Student: The target is an Hpt domain-containing protein from Caulobacteraceae, with the sequence MSTDPLAALKRRFLDRCREDHDRLTAGLAGEELDRLVHRLAGIAGSFGFVELGETAARIDMARSEGVMPSRGDLEALSRALEALRDPDRSGAR

The starting nanobody, numbered sequentially along its chain, is QVQLQESGGGLVQAGGSLRLSCAASGNIFGIDDVGWYRQAPGKEREFVAAIFPSGLTAYADSVKGRFTISRDNAKNTVYLQMNSLKPEDTAVYYCASDFGDYWGQGTQVTVSS

This is the structural model for those sequences.
């Protein structure tokens, strides 16, 4: 049975999101957090995860302006990444 | 640190062809997924094509059959051959590794009707 390469690529993206969530839960901060949110802002919408991308973009903008991201946005980011760990709840199709 | 540089963009008539290149300063192509993404003005960046470390390739439905991604490990370069171009393909094209850990600066492709 052949495997759909695009579906395989989406699964690999979701594996990265799992890693992102693990790092965020472990207290990721500073420049590493900046890189994580900048990456997600740039790419998540390409795989259909628009809300994740928009949340990351708000945090990315705050960081680029030298402002602390709101606690609400950081919590929303964590919730969005957590939701993607559940195959039945993996965002847009 | 890895740097990516796109080249090969330009203005082309509909039905024409272009080949984009993404050259890497480090050895990323044996380790990471590498992909092409594009963004037209006012639109979200969209996935175009990717090549896995294994050599397996994936394409967005909108480009399947017209675009081909390939890799030359000796040159640390990934290519996007774009055939049968349409005005809808007009965008800035970016290469990226590992789902956006490293991005190029982009190269403009403009397809005129």
């Amino acid at each position: 049975m052949s495997t759909d390469p695009l579906a395989a690529l989406k699964r690999r993206f979701l594996d990265r999101c799992r890693e992102d969530h693990d790092r965020l839960t472990a207290g990721l901060a500073g420049e590493e957090l900046d890189r994580l949110v900048h990456r997600l802002a740039g790419i998540a919408g390409s795989f259909g995860f628009v809300e994740l991308g928009e949340t990351a973009a708000r945090i990315d903008m705050a960081r680029s302006e030298g402002v602390m991201p709101s606690r609400g946005d950081l919590e929303a980011l964590s919730r969005a990444l957590e939701a993607l760990r559940d195959p039945d709840r993996s965002g847009a199709r | 640190q890895v740097q990516l540089q796109e080249s090969g963009g330009g203005l082309v008539q509909a039905g024409g062809s272009l080949r984009l290149s993404c050259a890497a300063s480090g050895n990323i192509f044996g380790i990471d997924d590498v992909g092409w993404y594009r963004q037209a003005p006012g639109k979200e960046r969209e996935f175009v094509a990717a090549i896995f470390p294994s050599g397996l390739t994936a394409y967005a439905d909108s480009v399947k059959g017209r675009f081909t991604i390939s890799r030359d490990n000796a040159k640390n370069t990934v290519y996007l051959q774009m055939n049968s171009l349409k005005p809808e393909d007009t965008a800035v094209y970016y290469c990226a590794s590992d789902f956006g850990d490293y991005w190029g600066q982009g190269t403009q492709v403009t397809v005129s009707s």

Tutor: All structures and outcomes here come from computation, not from experimental measurement.

Student: Is G100E harmful or helpful?

Tutor: Very harmful, the predictions suggest. G100, in the binder's CDR3, only grazes target R39 and I43, and with glutamate there the complex cannot be modelled confidently. A nearby arginine might seem to invite an acid, but this spot may need glycine's small size or backbone flexibility. We keep the starting design.

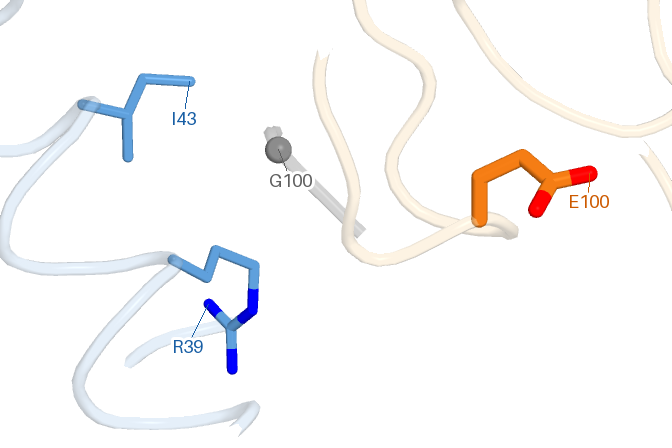
G100E overlaid on the earlier pose near R39 and I43, with the old side chain gray, the new one orange and target residues blue. Dashes in these pictures mark polar contacts in a single prediction; the description keeps to bonds found in a majority of the models.

Student: What would D33F/F52Y do to target engagement?

Tutor: Probably strengthen it. In CDR1, position 33 trades a salt bridge with target R12 for nonpolar packing against target L9. In CDR2, F52 lay against target A8, L9 and R12, whereas Y52 concentrates on R12, adding a hydrogen bond to the packing. Binder F47 also gains contact with the target's own F47, while binder A50 and L56 lose their packing on L9 and P5.

The pair plausibly covers the leucine while still giving the arginine a polar partner, though neither mutation can be credited alone. This becomes the working design.

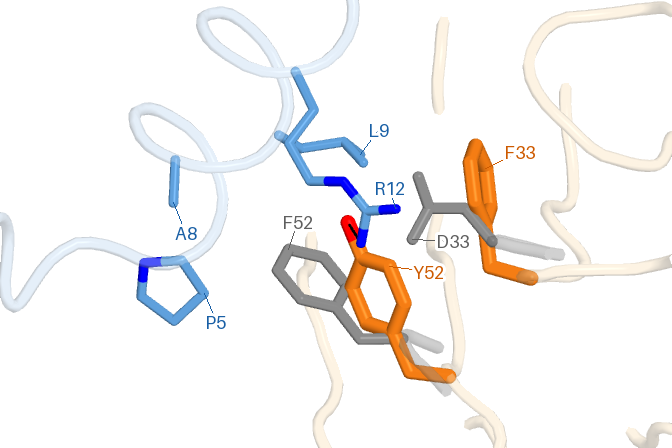
D33F/F52Y with target P5, A8, L9 and R12.

Student: How should A50K/Y52D/Y59L rank against the working design?

Tutor: Far below it in predicted binding, with no reliable pose. Binder A50 and Y59 only brushed target L9 and L6, respectively. Lysine may bring unwelcome bulk and charge beside L9, and aspartate, though able to pair with R12, lacks the ring that lay against it.

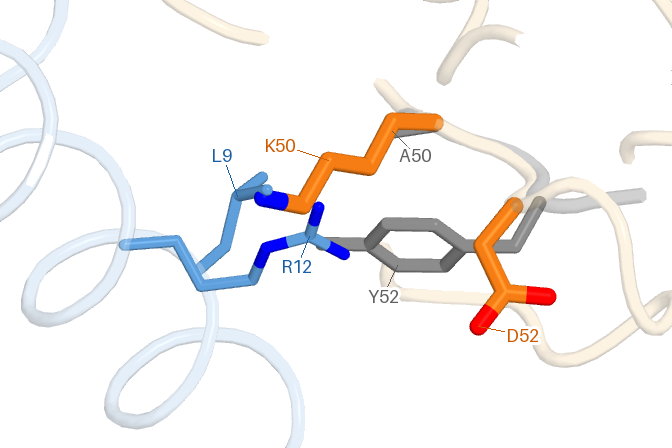
Y52D and A50K overlaid on the earlier pose, with target L9 and R12.

Student: Does A58Y/F99V/D101E help or hurt?

Tutor: It is predicted to hurt badly, leaving no trustworthy placement. Binder A58 packed against target P5. In CDR3, F99 spanned target L9, R12, F13 and F47, while D101 formed salt bridges with R16 and R39. Valine is probably too short to replace that ring, and glutamate keeps the charge but shifts its position. Any of the three could be responsible.

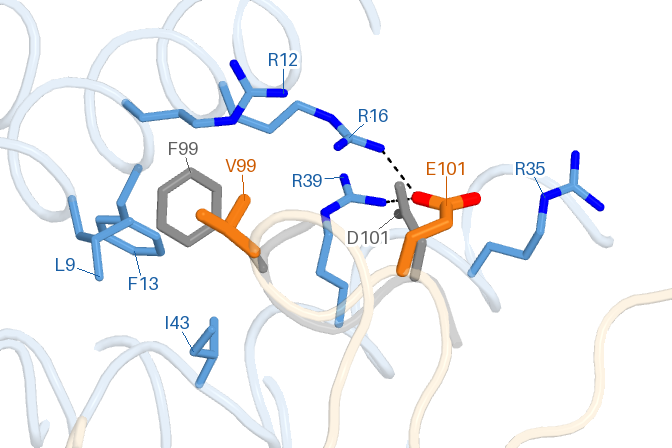
F99V and D101E with target L9, R12, F13, R16, R35, R39 and I43.

Student: Predict the consequence of Y52H/F99Y/G100F.

Tutor: Probably much weaker engagement, and no dependable pose emerges. Histidine may not reproduce Y52's hydrogen bond to target R12, tyrosine adds a hydroxyl to F99's largely nonpolar surroundings, and phenylalanine puts a ring where glycine had no side chain. Their effects cannot be separated.

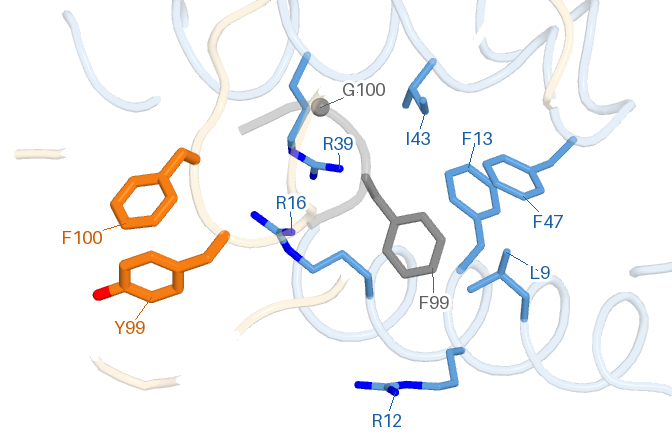
F99Y and G100F overlaid on the earlier pose, with target L9, R12, F13, R16, R39, I43 and F47.

Student: Where does F33M/Y52M/F99W rank?

Tutor: Far below the working design in the predictions, although it still docks. Both methionines touch target L9, and W99 reaches the same four residues that F99 packed against. But position 52 loses its hold on R12, the backbone hydrogen bond from position 99 to R39 disappears, and binder Y37 leaves target F47. Nonpolar coverage alone seems insufficient.

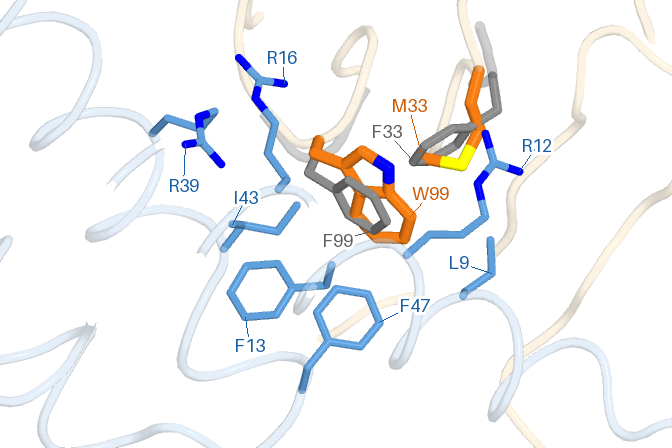
F99W and F33M with target L9, R12, F13, R16, R39, I43 and F47.

Student: Is T57F/D101K helpful or harmful?

Tutor: Severely harmful, by prediction, with no credible complex. Binder T57 hardly reached target P5, whereas D101 paired with both R16 and R39. Lysine puts a positive charge beside those arginines, so repulsion is the likely explanation, though F57 may contribute.

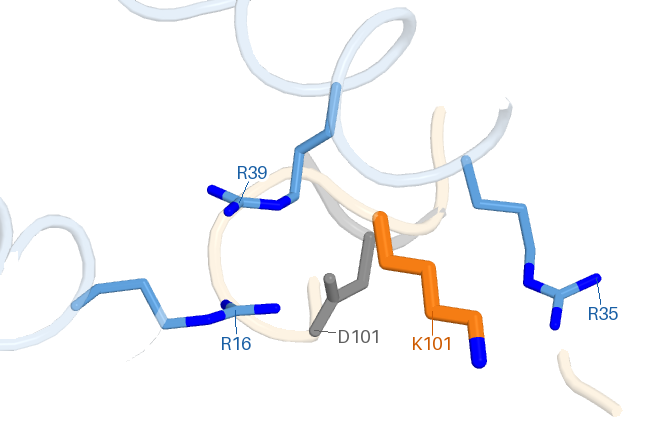
D101K overlaid on the earlier pose, with target R16, R35 and R39.

Student: What follows from F99L alone?

Tutor: Probably weaker engagement. Leucine still touches target L9, R12, F13 and F47, but the backbone hydrogen bond to R39 goes. Further away, binder Y37 and F47 both lose target F47, and Y52 loses its hydrogen bond to R12. The flat phenyl ring may seat the binder in a way that supports those other contacts, so F99 stays.

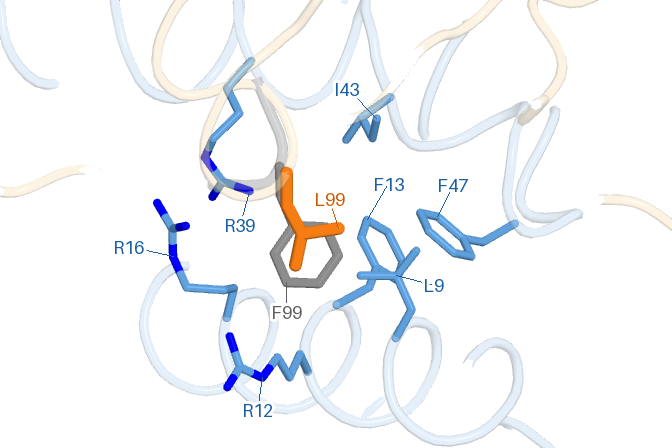
F99L with target L9, R12, F13, R16, R39, I43 and F47.

Student: How does A58V compare with the working design?

Tutor: It ranks above it in predicted binding. This CDR2 alanine reached only target P5, while valine packs against P5, L6 and L9. Two extra methyl groups apparently fill space against this nonpolar stretch of helix. The gain belongs to this single mutation, and V58 joins the working design.

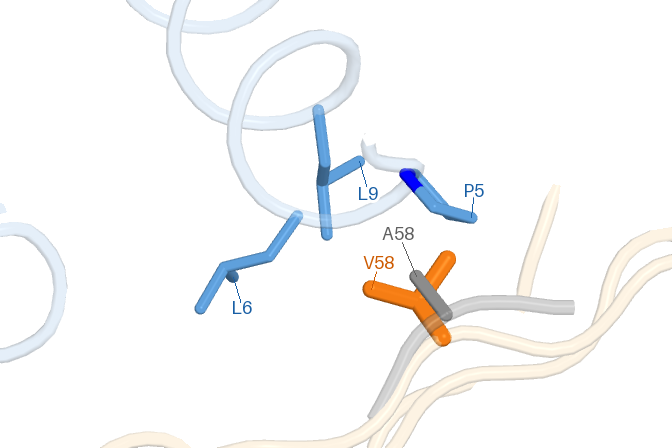
A58V with target P5, L6 and L9.

Student: Would Y52N/G100L harm or help?

Tutor: It is expected to do great harm, and the pose becomes uncertain. Asparagine can form hydrogen bonds but lacks Y52's reach and broad face against target R12. Leucine might suit target I43 chemically, yet it again replaces a glycine that may have little room around it.

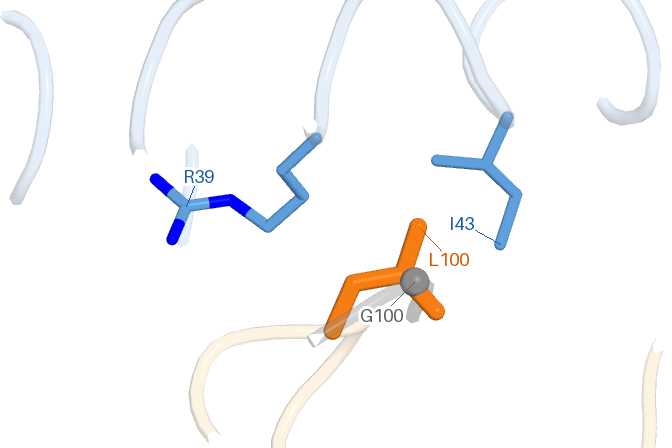
G100L with target R39 and I43.

Student: What should we expect from V58I/D101N?

Tutor: Probably far weaker engagement, with no convincing pose. Asparagine keeps roughly D101's shape but removes the charge that paired with target R16 and R39. Isoleucine could also overfill valine's place against P5, L6 and L9, so the lost charge is a suspect rather than a proven cause.

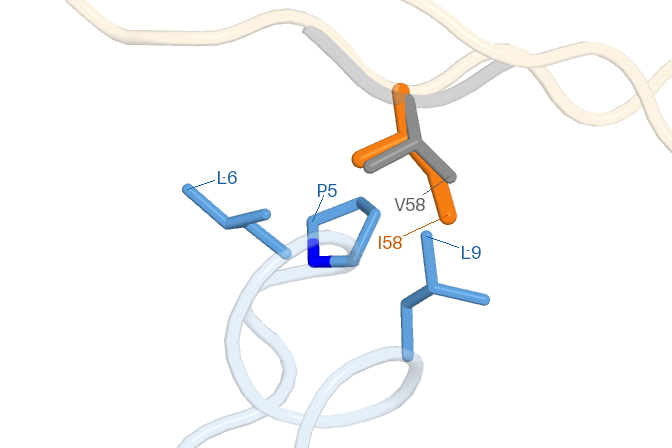
V58I overlaid on the earlier pose, with target P5, L6 and L9.

Student: How would you rank V58R/Y59K/G100D?

Tutor: Far below the working design, as modelled, and without a reliable placement. Arginine replaces valine's compact nonpolar contact with a long charged chain, and lysine adds another charge near target L6. Both seem ill suited to that greasy patch, and G100D removes the glycine as well.

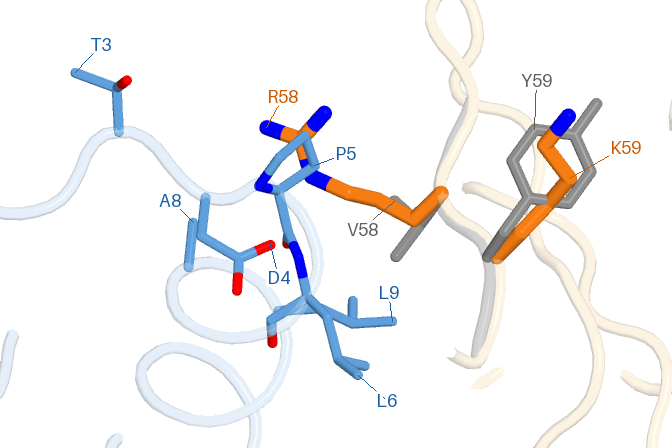
V58R and Y59K overlaid on the earlier pose, with target T3, D4, P5, L6, A8 and L9.

Student: Is D32Y/Y52W harmful or helpful?

Tutor: Harmful, according to the predictions. In the working design, D32 of CDR1 forms a salt bridge with target R12, which tyrosine merely skims. W52 packs against L9 instead of bonding to R12, and the contact between the two F47 residues is lost. Taking two polar partners from the arginine probably costs more than the larger rings return.

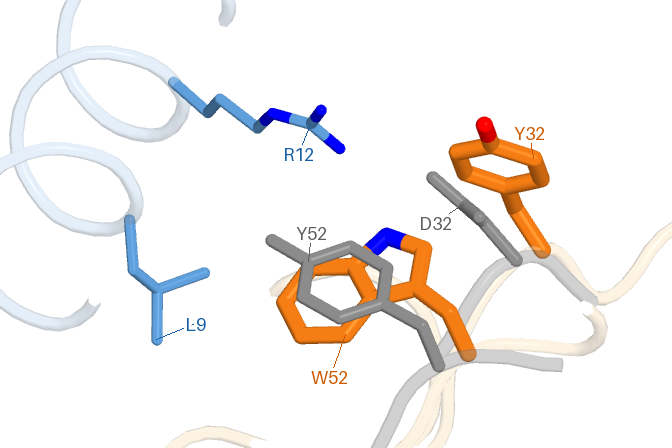
Y52W and D32Y with target L9 and R12.

Student: Predict the effect of F99Q.

Tutor: Probably much weaker engagement, since the binder can no longer be placed with confidence. A polar amide is likely a poor substitute for a ring against target L9, F13 and F47. Leucine at least retained a pose, which suggests that nonpolar character matters here as well as shape.

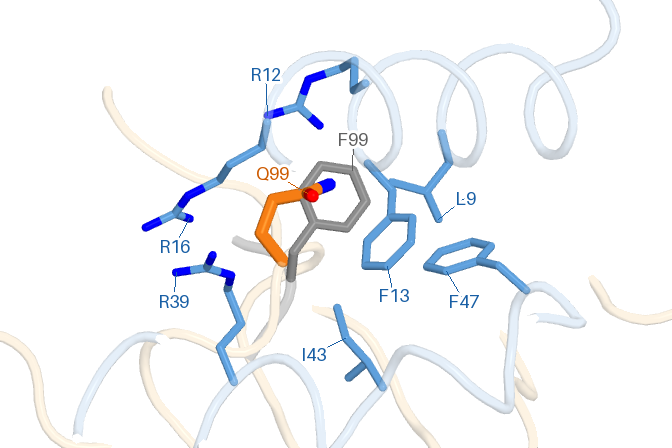
F99Q with target L9, R12, F13, R16, R39, I43 and F47.

Student: Where would A50W/T57M/D98Q stand?

Tutor: Far below the working design in predicted binding, with no dependable pose. Binder A50 and T57 had only glancing contact with target L9 and P5, and tryptophan may not fit alanine's space. D98 made a backbone hydrogen bond to target R16, which glutamine could in principle keep, so the contacts do not identify a cause.

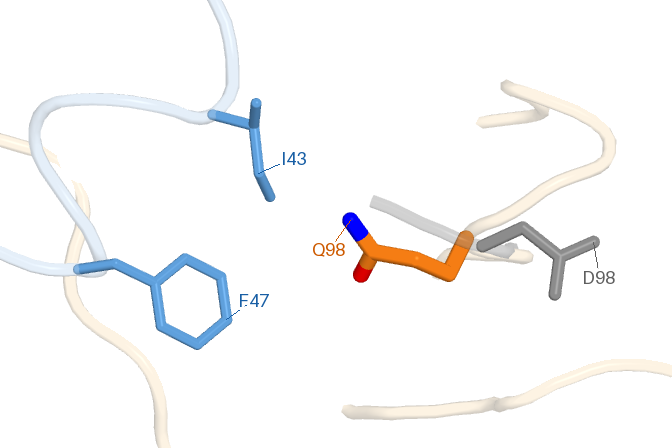
D98Q overlaid on the earlier pose, with target I43 and F47.

Student: Does G30S/P53S/L56G hurt or help?

Tutor: It is predicted to help. None of these CDR1 and CDR2 positions touches the target steadily, before or after. Elsewhere, binder Y52 gains packing on target L9, and binder W103 loses contact with target G42. Exchanging glycines and proline may let the loops settle differently, but the contacts do not really explain the gain. All three mutations are kept.

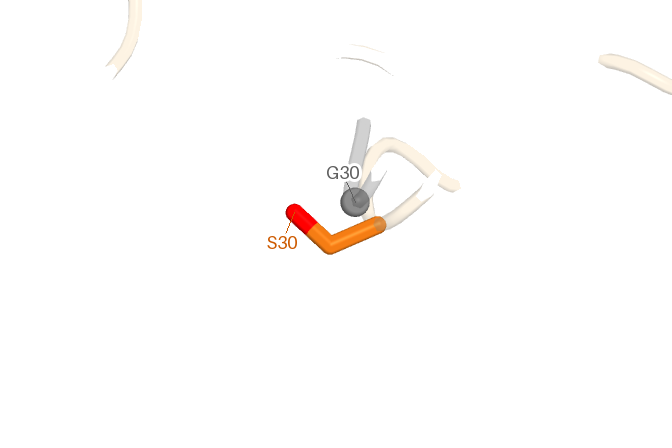
G30S, with no target residue near enough to be drawn.

Student: Which design comes out best overall?

Tutor: That one, combining G30S/D33F/F52Y/P53S/L56G/A58V. It has a confidently modelled interface and is predicted to bind far better than the starting nanobody. Its sequence is QVQLQESGGGLVQAGGSLRLSCAASGNIFSIDFVGWYRQAPGKEREFVAAIYSSGGTVYADSVKGRFTISRDNAKNTVYLQMNSLKPEDTAVYYCASDFGDYWGQGTQVTVSS

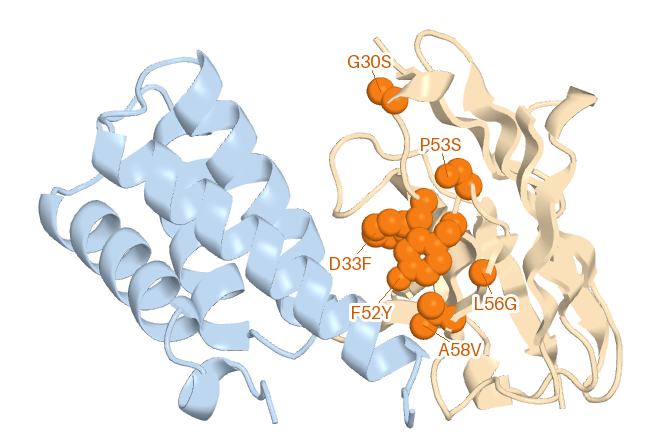
The final complex, with the target pale blue, the binder pale orange and side chains that differ from the start as orange spheres.

Student: So what does this target want from a binder?

Tutor: The predictions favor well-fitted nonpolar side chains on its helices, with polar partners for its arginines. Binder F99 is central, packing against target L9, R12, F13, R16 and F47, and both single replacements fare worse. Compact V58 covers target P5, L6 and L9, with F33 also on L9. Framework residues extend the interface: binder Y37, F47 and W103 between them cover target L6, L9, I43, S46 and F47, while the binder's R45 makes a backbone hydrogen bond with S46.

For target R12, the predictions favor an acid at binder position 32 and a tyrosine at 52 that both packs and hydrogen-bonds. For R16 and R39, they favor aspartate at 101.

They argue against replacing F99 or G100. Changing D101, enlarging A50 and putting anything bigger than valine at 58 also look risky, although those warnings rest only on mutants with several mutations.